Student: The target is a DUF4160 domain-containing protein from Flavobacteriaceae: MPTLLKKNGFRYFFYSNEHLPKHIHVEGKGGEAKIELDSLTLINAFNLKKKDLTVIIKTVTNQRFFFIRKWDEFYSI

The starting antibody Fv, numbered sequentially along its heavy (H:) and light (L:) chains, is: VH: QVQLQQPGAELVKPGASVKLSCKASGYTFTDAVMHWVKQRPGRGLEWIGRINPSNGVIKYNEKFKSKATLTVDKPSSTAYMQLSSLTSEDSAVYYCARPYDFFSTGFHYWGQGTTLTVSS VL: QAVVTQESALTTSPGETVTLTCRSSTGAVARKNYPNWVQEKPDHLFTGLIGGNLKREPGVPARFSGSLIGDKAALTITGAQTEDEAIYFCALYHNALDVFGGGTKLTVL

This is the structural model for those sequences.
Amino acid sequence: MPTLLKKNGFRYFFYSNEHLPKHIHVEGKGGEAKIELDSLTLINAFNLKKKDLTVIIKTVTNQRFFFIRKWDEFYSI
Amino acid sequence: QVQLQQPGAELVKPGASVKLSCKASGYTFTDAVMHWVKQRPGRGLEWIGRINPSNGVIKYNEKFKSKATLTVDKPSSTAYMQLSSLTSEDSAVYYCARPYDFFSTGFHYWGQGTTLTVSS
Amino acid sequence: QAVVTQESALTTSPGETVTLTCRSSTGAVARKNYPNWVQEKPDHLFTGLIGGNLKREPGVPARFSGSLIGDKAALTITGAQTEDEAIYFCALYHNALDVFGGGTKLTVL
Repeated sequence: MPTLLKKNGFRYFFYSNEHLPKHIHVEGKGGEAKIELDSLTLINAFNLKKKDLTVIIKTVTNQRFFFIRKWDEFYSI
Repeated sequence: QVQLQQPGAELVKPGASVKLSCKASGYTFTDAVMHWVKQRPGRGLEWIGRINPSNGVIKYNEKFKSKATLTVDKPSSTAYMQLSSLTSEDSAVYYCARPYDFFSTGFHYWGQGTTLTVSS
Repeated sequence: QAVVTQESALTTSPGETVTLTCRSSTGAVARKNYPNWVQEKPDHLFTGLIGGNLKREPGVPARFSGSLIGDKAALTITGAQTEDEAIYFCALYHNALDVFGGGTKLTVL
């Protein structure tokens, strides 16, 4: 479960086993989210303030290509 | 302090196989992917592939998929590339290279290269 | 498969600004292609200059900068020095693969 980034109280990471489409897991401040990297679609979110979700989406948007490249390093798919 | 140590030269016969080594030191071996790169005079650089030492996941350039086999040995912090069915076209300098750190990509640190000569 | 194209040779003088370019056969070079720049000095001495985020690698002199200009990745040397005479390779990322350009021989006279 590599951690790719920690920012603004949130951890951005992959699980050991993952499935397509390429996505990033986010956890922090008692909540969690899952965001698809190609479209930046929010797949789900739980127990996050709207303000924090906005910060998360901005961070994933800025780091999108880095997260995609790291996905390619960790998974064959 | 990061070092990638490669043997300077290998001399092998056509049709044989060779296993080239790249011994890493000065960092946690599983924190960076290892790339392999081929250089022939006048042909520039060719990316062969990469291996992630943390989980063994590999990506090959299709051109090299039947020629090269990438492995790692975590206890010795050593990456290997085996080249099979050697021909004169495989005579080249071969490098291992890695990014600066876990949070970066690219080819910051390089080994000194192994000169492979395939000769009868 | 993508073809990555660089100038084969460029000549500059000490103190001049020179820009090397890196073009992809698949289209405009963008941040998703993570353009990398490496320097080869005599006796196969390779060093990373610009990482895939367009930033200088640690320890690289400030005269080196990476950017996107038009459809190409670019390496600019502002105030070239005689020790900058070398071969410069770019690498672009396409579909989980890295592809090197043919290299640019920079002569500083």

Tutor: Every structure and outcome here is computed, so these are predictions rather than measurements.

Student: Does replacing L:Leu97 with Arg improve predicted affinity?

Tutor: Yes, it improves, and L:Arg97 joins the baseline. Neither side chain at this CDR-L3 position keeps steady contact with the target. Elsewhere, H:Lys59 gains a hydrogen bond to the backbone of target Ser76, so the benefit may be indirect.

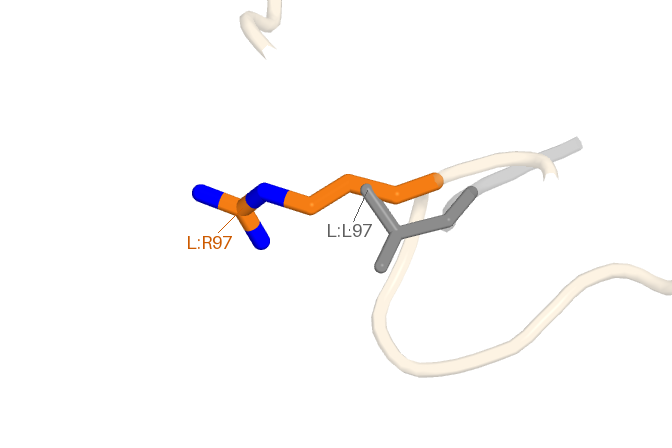
L:Leu97 to Arg, with the old side chain gray and the new orange; target residues, blue in these close-ups, are too distant to appear. In every panel, a dashed line is a polar contact in that particular model; the description keeps to bonds found in a majority of the models.

Student: Do H:Asn52 to Ser, H:Val57 to Glu and L:Asp98 to Asn together reduce binding?

Tutor: Yes, predicted binding falls sharply, and the variant cannot be placed reliably. In the baseline's CDR-H2, H:Asn52 hydrogen bonds to the backbone of target Glu73, and H:Val57 rests against target Phe74 and Tyr75. L:Asp98 forms a salt bridge with target Arg69. Shortening the first, charging the second and neutralizing the third could each hurt.

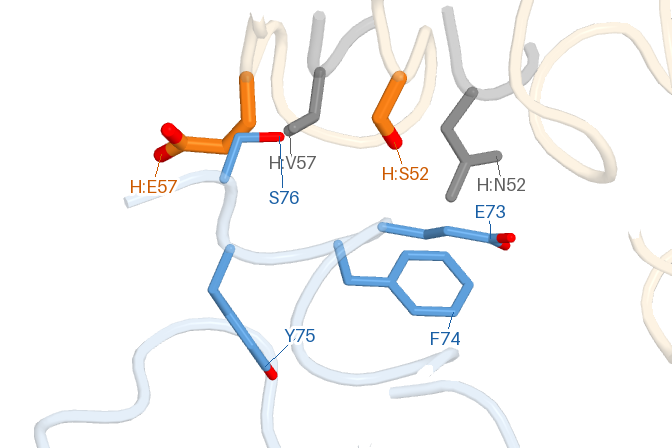
H:Val57 to Glu and H:Asn52 to Ser beside target Glu73, Phe74, Tyr75 and Ser76.

Student: Do H:Asn52 to Ala, L:Lys32 to Val and L:Ala96 to Met hold the target more firmly than the baseline?

Tutor: No, less firmly in the prediction. H:Ala52 cannot make the side-chain hydrogen bond and only grazes target Glu73. L:Val32 keeps the contact with target Phe65, while L:Met96 extends beyond target Asp72 to Ser76 and Ile77. The lost bond plausibly outweighs that extra reach.

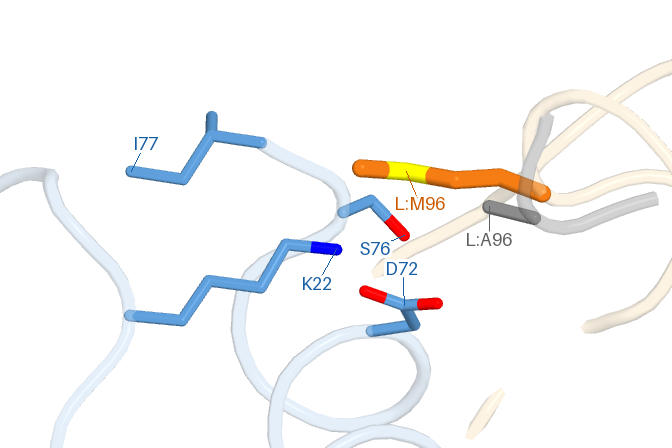
L:Ala96 to Met near target Lys22, Asp72, Ser76 and Ile77.

Student: Is the H:Phe103 to Tyr variant a stronger binder?

Tutor: No, it is predicted to bind about as well, so the baseline stands. Either ring at this CDR-H3 position lies against target Phe66, and the added hydroxyl finds no hydrogen-bond partner on the target.

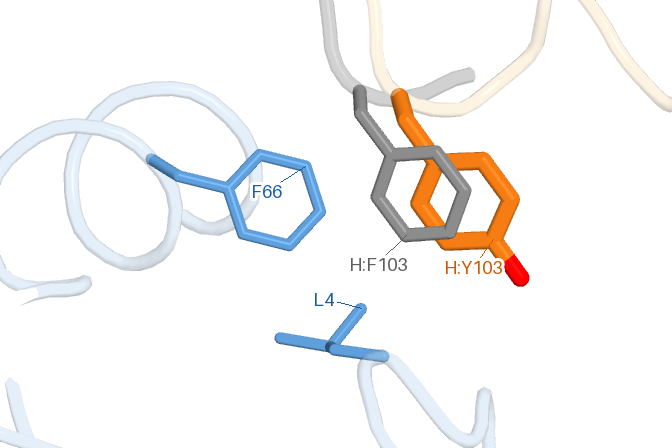
H:Phe103 to Tyr with target Leu4 and Phe66.

Student: Suppose someone swaps H:Asn52 to Asp, H:Phe102 to Ile and L:Tyr93 to Arg. Is that an upgrade?

Tutor: No, a large predicted downgrade, with no dependable bound arrangement. Baseline H:Phe102 contacts target Leu4 and Lys70, while L:Tyr93 lies against target Arg69 and hydrogen bonds to Asp72. Both rings are removed. Charge may matter too, since H:Asp52 would sit near target Glu73 and L:Arg93 near target Arg69.

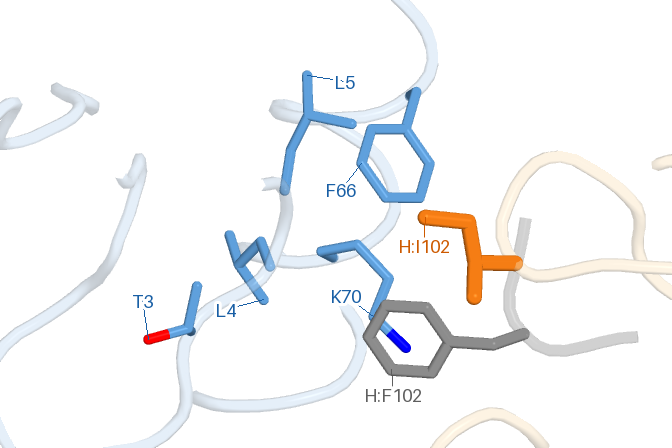
H:Phe102 to Ile with target Thr3, Leu4, Leu5, Phe66 and Lys70.

Student: Is a variant with L:Tyr34 to Met and L:Tyr93 to Arg stronger than the baseline?

Tutor: No, it is predicted to be far weaker, and its position on the target is uncertain. L:Tyr34, in CDR-L1, normally touches target Phe65 and Arg69 and hydrogen bonds to the Phe65 backbone. Both tyrosines flanking target Arg69 are gone, and I suspect that placing another positive charge there is costly.

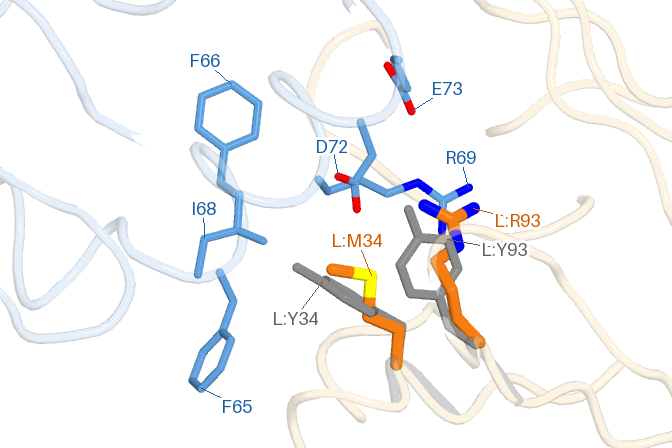
L:Tyr34 to Met and L:Tyr93 to Arg, laid onto the baseline pose near target Phe65, Phe66, Arg69 and Asp72.

Student: Do H:Arg50 to Thr and H:Asn55 to Asp improve affinity?

Tutor: No, predicted affinity drops. H:Thr50 removes a positive charge close to target Arg69, but also gives up a hydrogen bond to the target Asp72 backbone. H:Asp55 loses the bond to the target Phe74 backbone, perhaps because aspartate lacks asparagine's donor group. New backbone bonds from H:Lys59 and L:Tyr34 apparently fail to compensate.

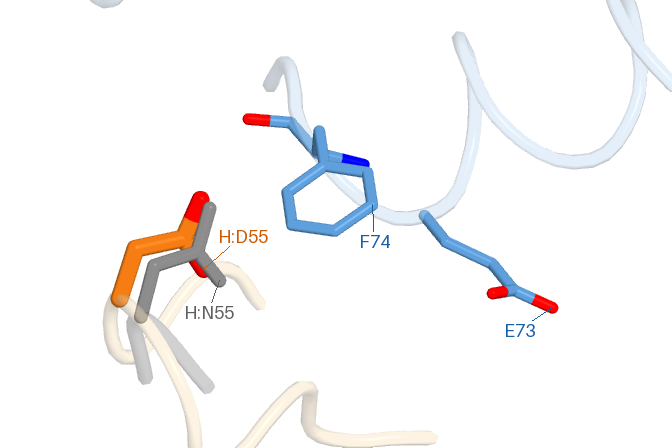
H:Asn55 to Asp beside target Glu73 and Phe74.

Student: Do L:Arg31 to Glu and L:Tyr34 to Trp reduce binding?

Tutor: No, they increase predicted binding, and both enter the baseline. L:Glu31 still touches target Phe65. L:Trp34 gives up the backbone hydrogen bond but spans target Phe65, Phe66 and Arg69, and H:Arg50 no longer sits close to that arginine. Broader ring contact and less positive charge may both suit this helix, though their effects cannot be separated.

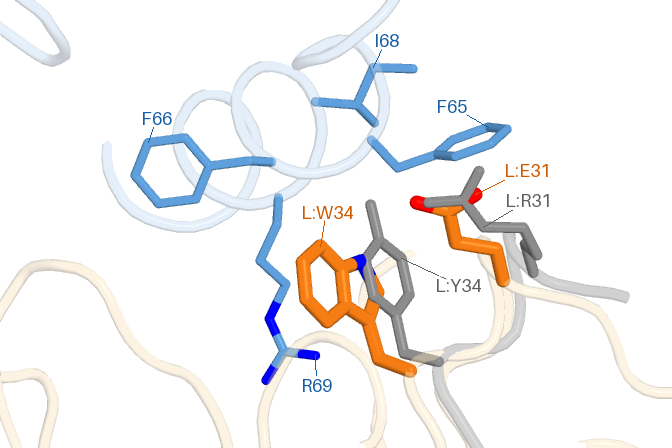
L:Tyr34 to Trp and L:Arg31 to Glu with target Phe65, Phe66, Ile68 and Arg69.

Student: Do H:Phe103 to Tyr, L:Lys32 to Glu and L:Trp34 to Asp leave the target more firmly bound?

Tutor: Yes, more firmly as modelled, and all three are carried forward. L:Asp34 trades the aromatic contacts for a salt bridge with target Arg69, while L:Glu32 stays against target Phe65. H:Tyr103 shifts from target Phe66 to Leu4, H:Phe102 reaches target Pro2, and H:Thr105 picks up target Phe66. H:Lys59 now bonds to the side chain of target Ser76. Since H:Tyr103 alone was neutral earlier, the acidic replacements are the likelier source of the gain.

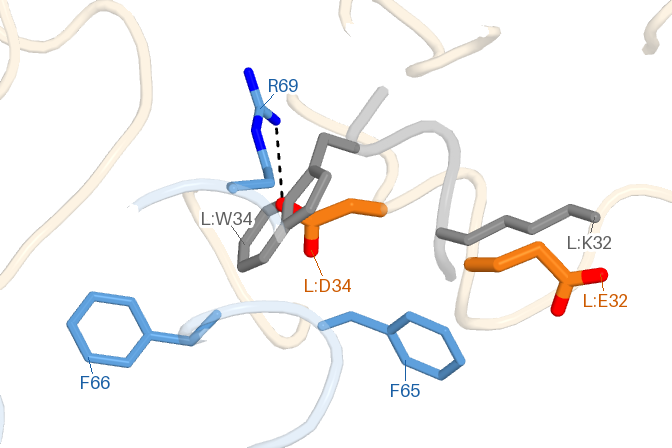
L:Trp34 to Asp and L:Lys32 to Glu with target Phe65, Phe66 and Arg69.

Student: Do H:Asn52 to Leu, H:Ser54 to Phe and L:Tyr93 to Asn make a stronger binder?

Tutor: No, a much weaker one by prediction. H:Leu52 and H:Phe54 both settle against target Phe74, but the hydrogen bond to the Glu73 backbone disappears. L:Asn93 keeps contact with target Arg69 and loses Asp72. Added hydrophobic contact seems a poor substitute for those polar links.

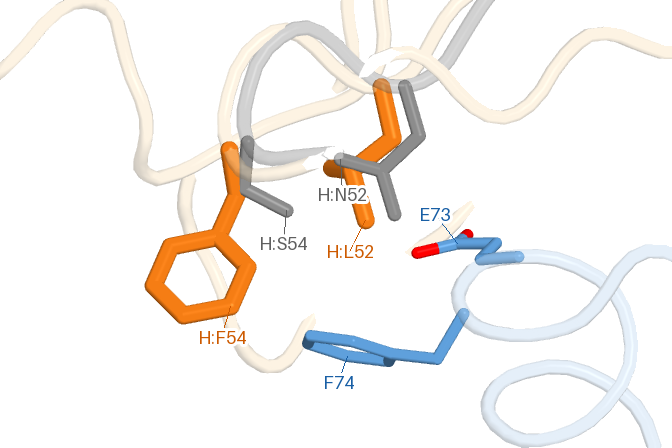
H:Asn52 to Leu and H:Ser54 to Phe beside target Glu73 and Phe74.

Student: Would H:Asn55 to Phe, H:Ser104 to Asn and L:Asn36 to Thr be an upgrade?

Tutor: No, a predicted downgrade. H:Phe55 leans on target Phe74 but cannot bond to its backbone as asparagine does. The other replacements thin out already faint contacts: H:Asn104 brushes only target Phe66, and L:Thr36 loses touch with target Arg69. The missing hydrogen bond is a reasonable suspect.

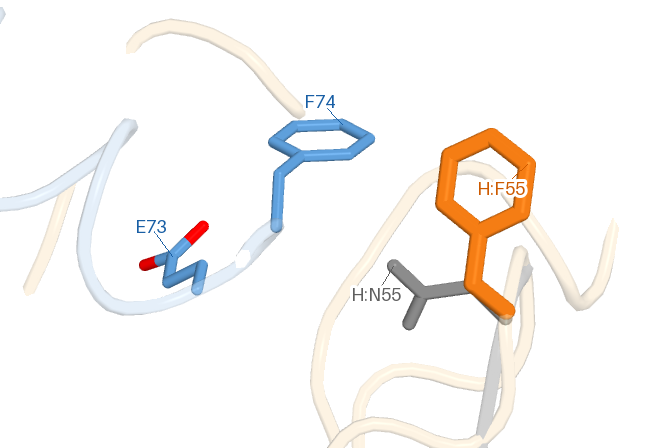
H:Asn55 to Phe beside target Glu73 and Phe74.

Student: With H:Arg50 to Lys, H:Phe102 to Trp and L:Asp98 to Glu, is binding stronger than the baseline's?

Tutor: No, the prediction is weaker. H:Lys50 loses contact with target Asp72. H:Trp102 keeps target Phe74 and exchanges Pro2 for Leu4 and Lys70, while L:Glu98 preserves the salt bridge to target Arg69. Even with charge and aromatic character conserved, shape appears to matter.

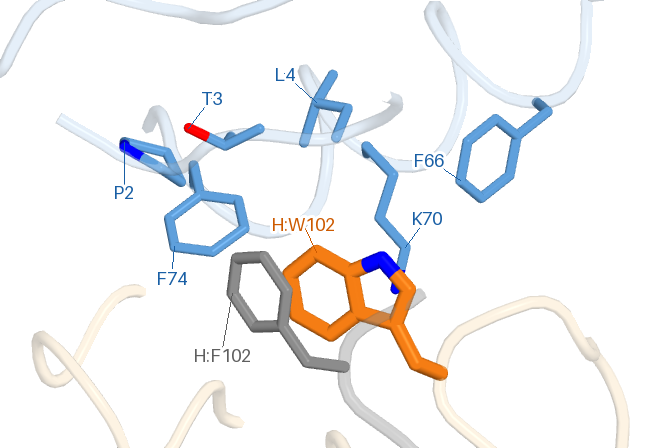
H:Phe102 to Trp among target Pro2, Thr3, Leu4, Phe66, Lys70 and Phe74.

Student: Do H:Val33 to Asn, H:Phe102 to Pro and L:Asp98 to Phe improve affinity?

Tutor: No, computed affinity drops. H:Asn33, in CDR-H1, still touches target Glu73. H:Pro102 keeps the main-chain hydrogen bond to target Lys70 but loses Pro2 and Phe74, and L:Phe98 abandons the salt bridge to target Arg69. Either loss could explain the result.

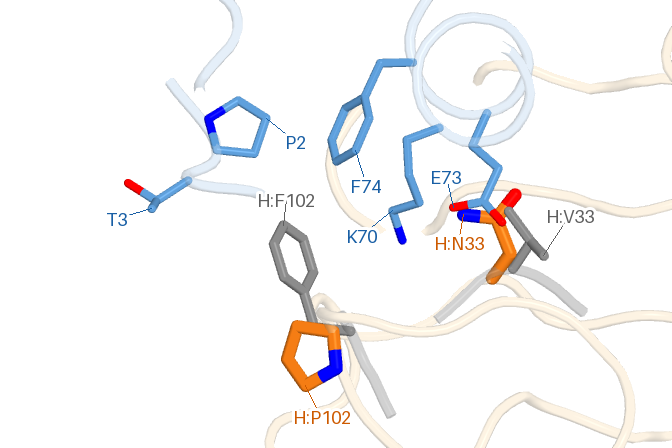
H:Phe102 to Pro and H:Val33 to Asn with target Pro2, Thr3, Lys70, Glu73 and Phe74.

Student: Do H:Phe102 to Thr and L:Glu31 to Ile reduce binding?

Tutor: Yes, they reduce it in the model. H:Thr102 also retains the main-chain bond to target Lys70, yet seems too small to span Pro2 and Phe74. L:Ile31 still touches target Phe65, though losing the negative charge may contribute.

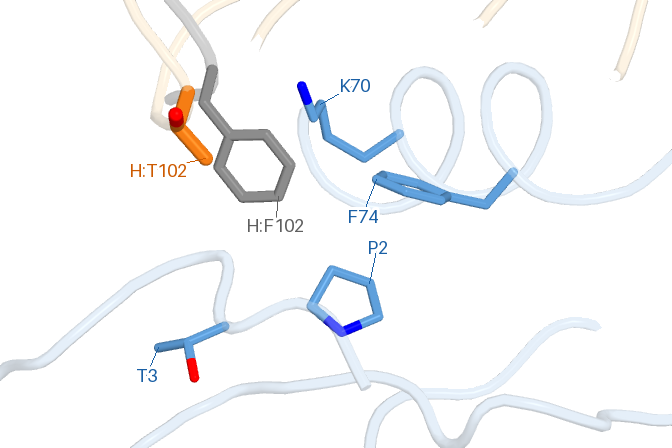
H:Phe102 to Thr with target Pro2, Thr3, Lys70 and Phe74.

Student: Do H:Tyr103 to Ile and L:Ala96 to Tyr hold the target more firmly?

Tutor: No, far less firmly, by prediction. H:Ile103 still meets target Leu4, and L:Tyr96 still meets target Asp72, so their own contacts do not explain the drop. Elsewhere, H:Asn52, H:Lys59 and H:Thr105 each lose an interaction, suggesting that the altered shapes disturb the wider fit.

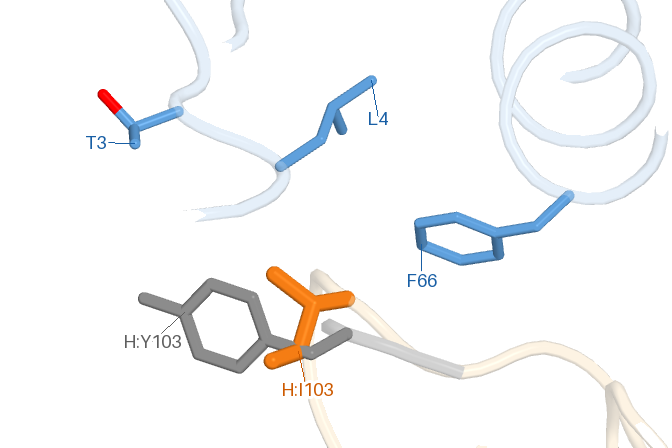
H:Tyr103 to Ile with target Thr3, Leu4 and Phe66.

Student: Do H:Val57 to His, H:Lys59 to Met and L:Ala96 to Thr give a stronger binder?

Tutor: No, a weaker predicted binder. H:His57 reaches along target Glu73 through Ser76 and hydrogen bonds to the Asp72 backbone, while L:Thr96 stays against target Asp72. However, H:Met59 loses the hydrogen bond to target Ser76 and scarcely reaches it, which may offset the histidine's new contacts.

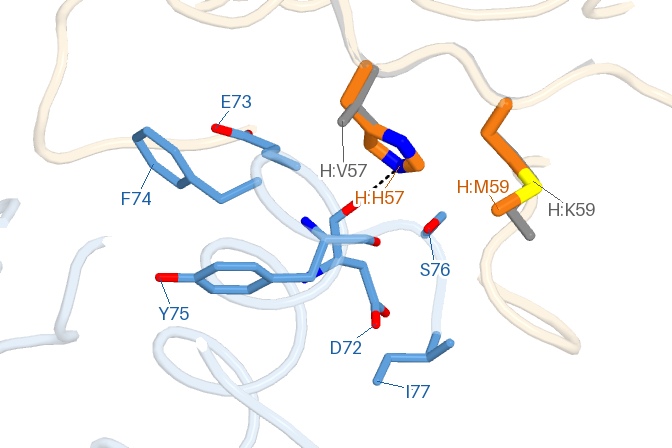
H:Val57 to His and H:Lys59 to Met along target Asp72 through Ile77.

Student: Which design comes out best overall?

Tutor: The one from round nine, with a confidently modelled interface and far better predicted binding than the start. It carries H:Phe103 to Tyr, L:Arg31 to Glu, L:Lys32 to Glu, L:Tyr34 to Asp and L:Leu97 to Arg: VH: QVQLQQPGAELVKPGASVKLSCKASGYTFTDAVMHWVKQRPGRGLEWIGRINPSNGVIKYNEKFKSKATLTVDKPSSTAYMQLSSLTSEDSAVYYCARPYDFYSTGFHYWGQGTTLTVSS VL: QAVVTQESALTTSPGETVTLTCRSSTGAVAEENDPNWVQEKPDHLFTGLIGGNLKREPGVPARFSGSLIGDKAALTITGAQTEDEAIYFCALYHNARDVFGGGTKLTVL

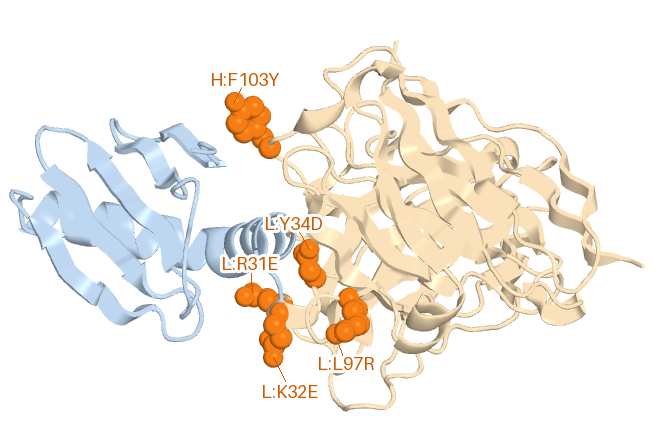
The whole final complex, with the target pale blue, the binder pale orange and side chains that differ from the start as orange spheres.

Student: What does this target want from a binder?

Tutor: The predictions favor acidic residues facing the helix that carries target Phe65 and Arg69. L:Asp34 and L:Asp98 form salt bridges with that arginine, and L:Glu31 and L:Glu32 lie against the phenylalanine. L:Tyr93 links target Arg69 and Asp72, and every variant replacing it fares far worse.

On the heavy chain, they favor H:Asn52 and H:Asn55 for bonding to the backbone of target Glu73 and Phe74, with H:Arg50 against target Asp72 and H:Lys59 reaching target Ser76. CDR-H3 supplies the rings: H:Phe102 against target Pro2 and Phe74, and Tyr or Phe at H:103 near target Leu4 and Phe66.

They disfavor extra positive charge beside target Arg69, trading hydrogen bonds for hydrophobic bulk, removing those rings, and enlarging L:Ala96. Most replacements come in groups, so these preferences are inferences from recurring patterns.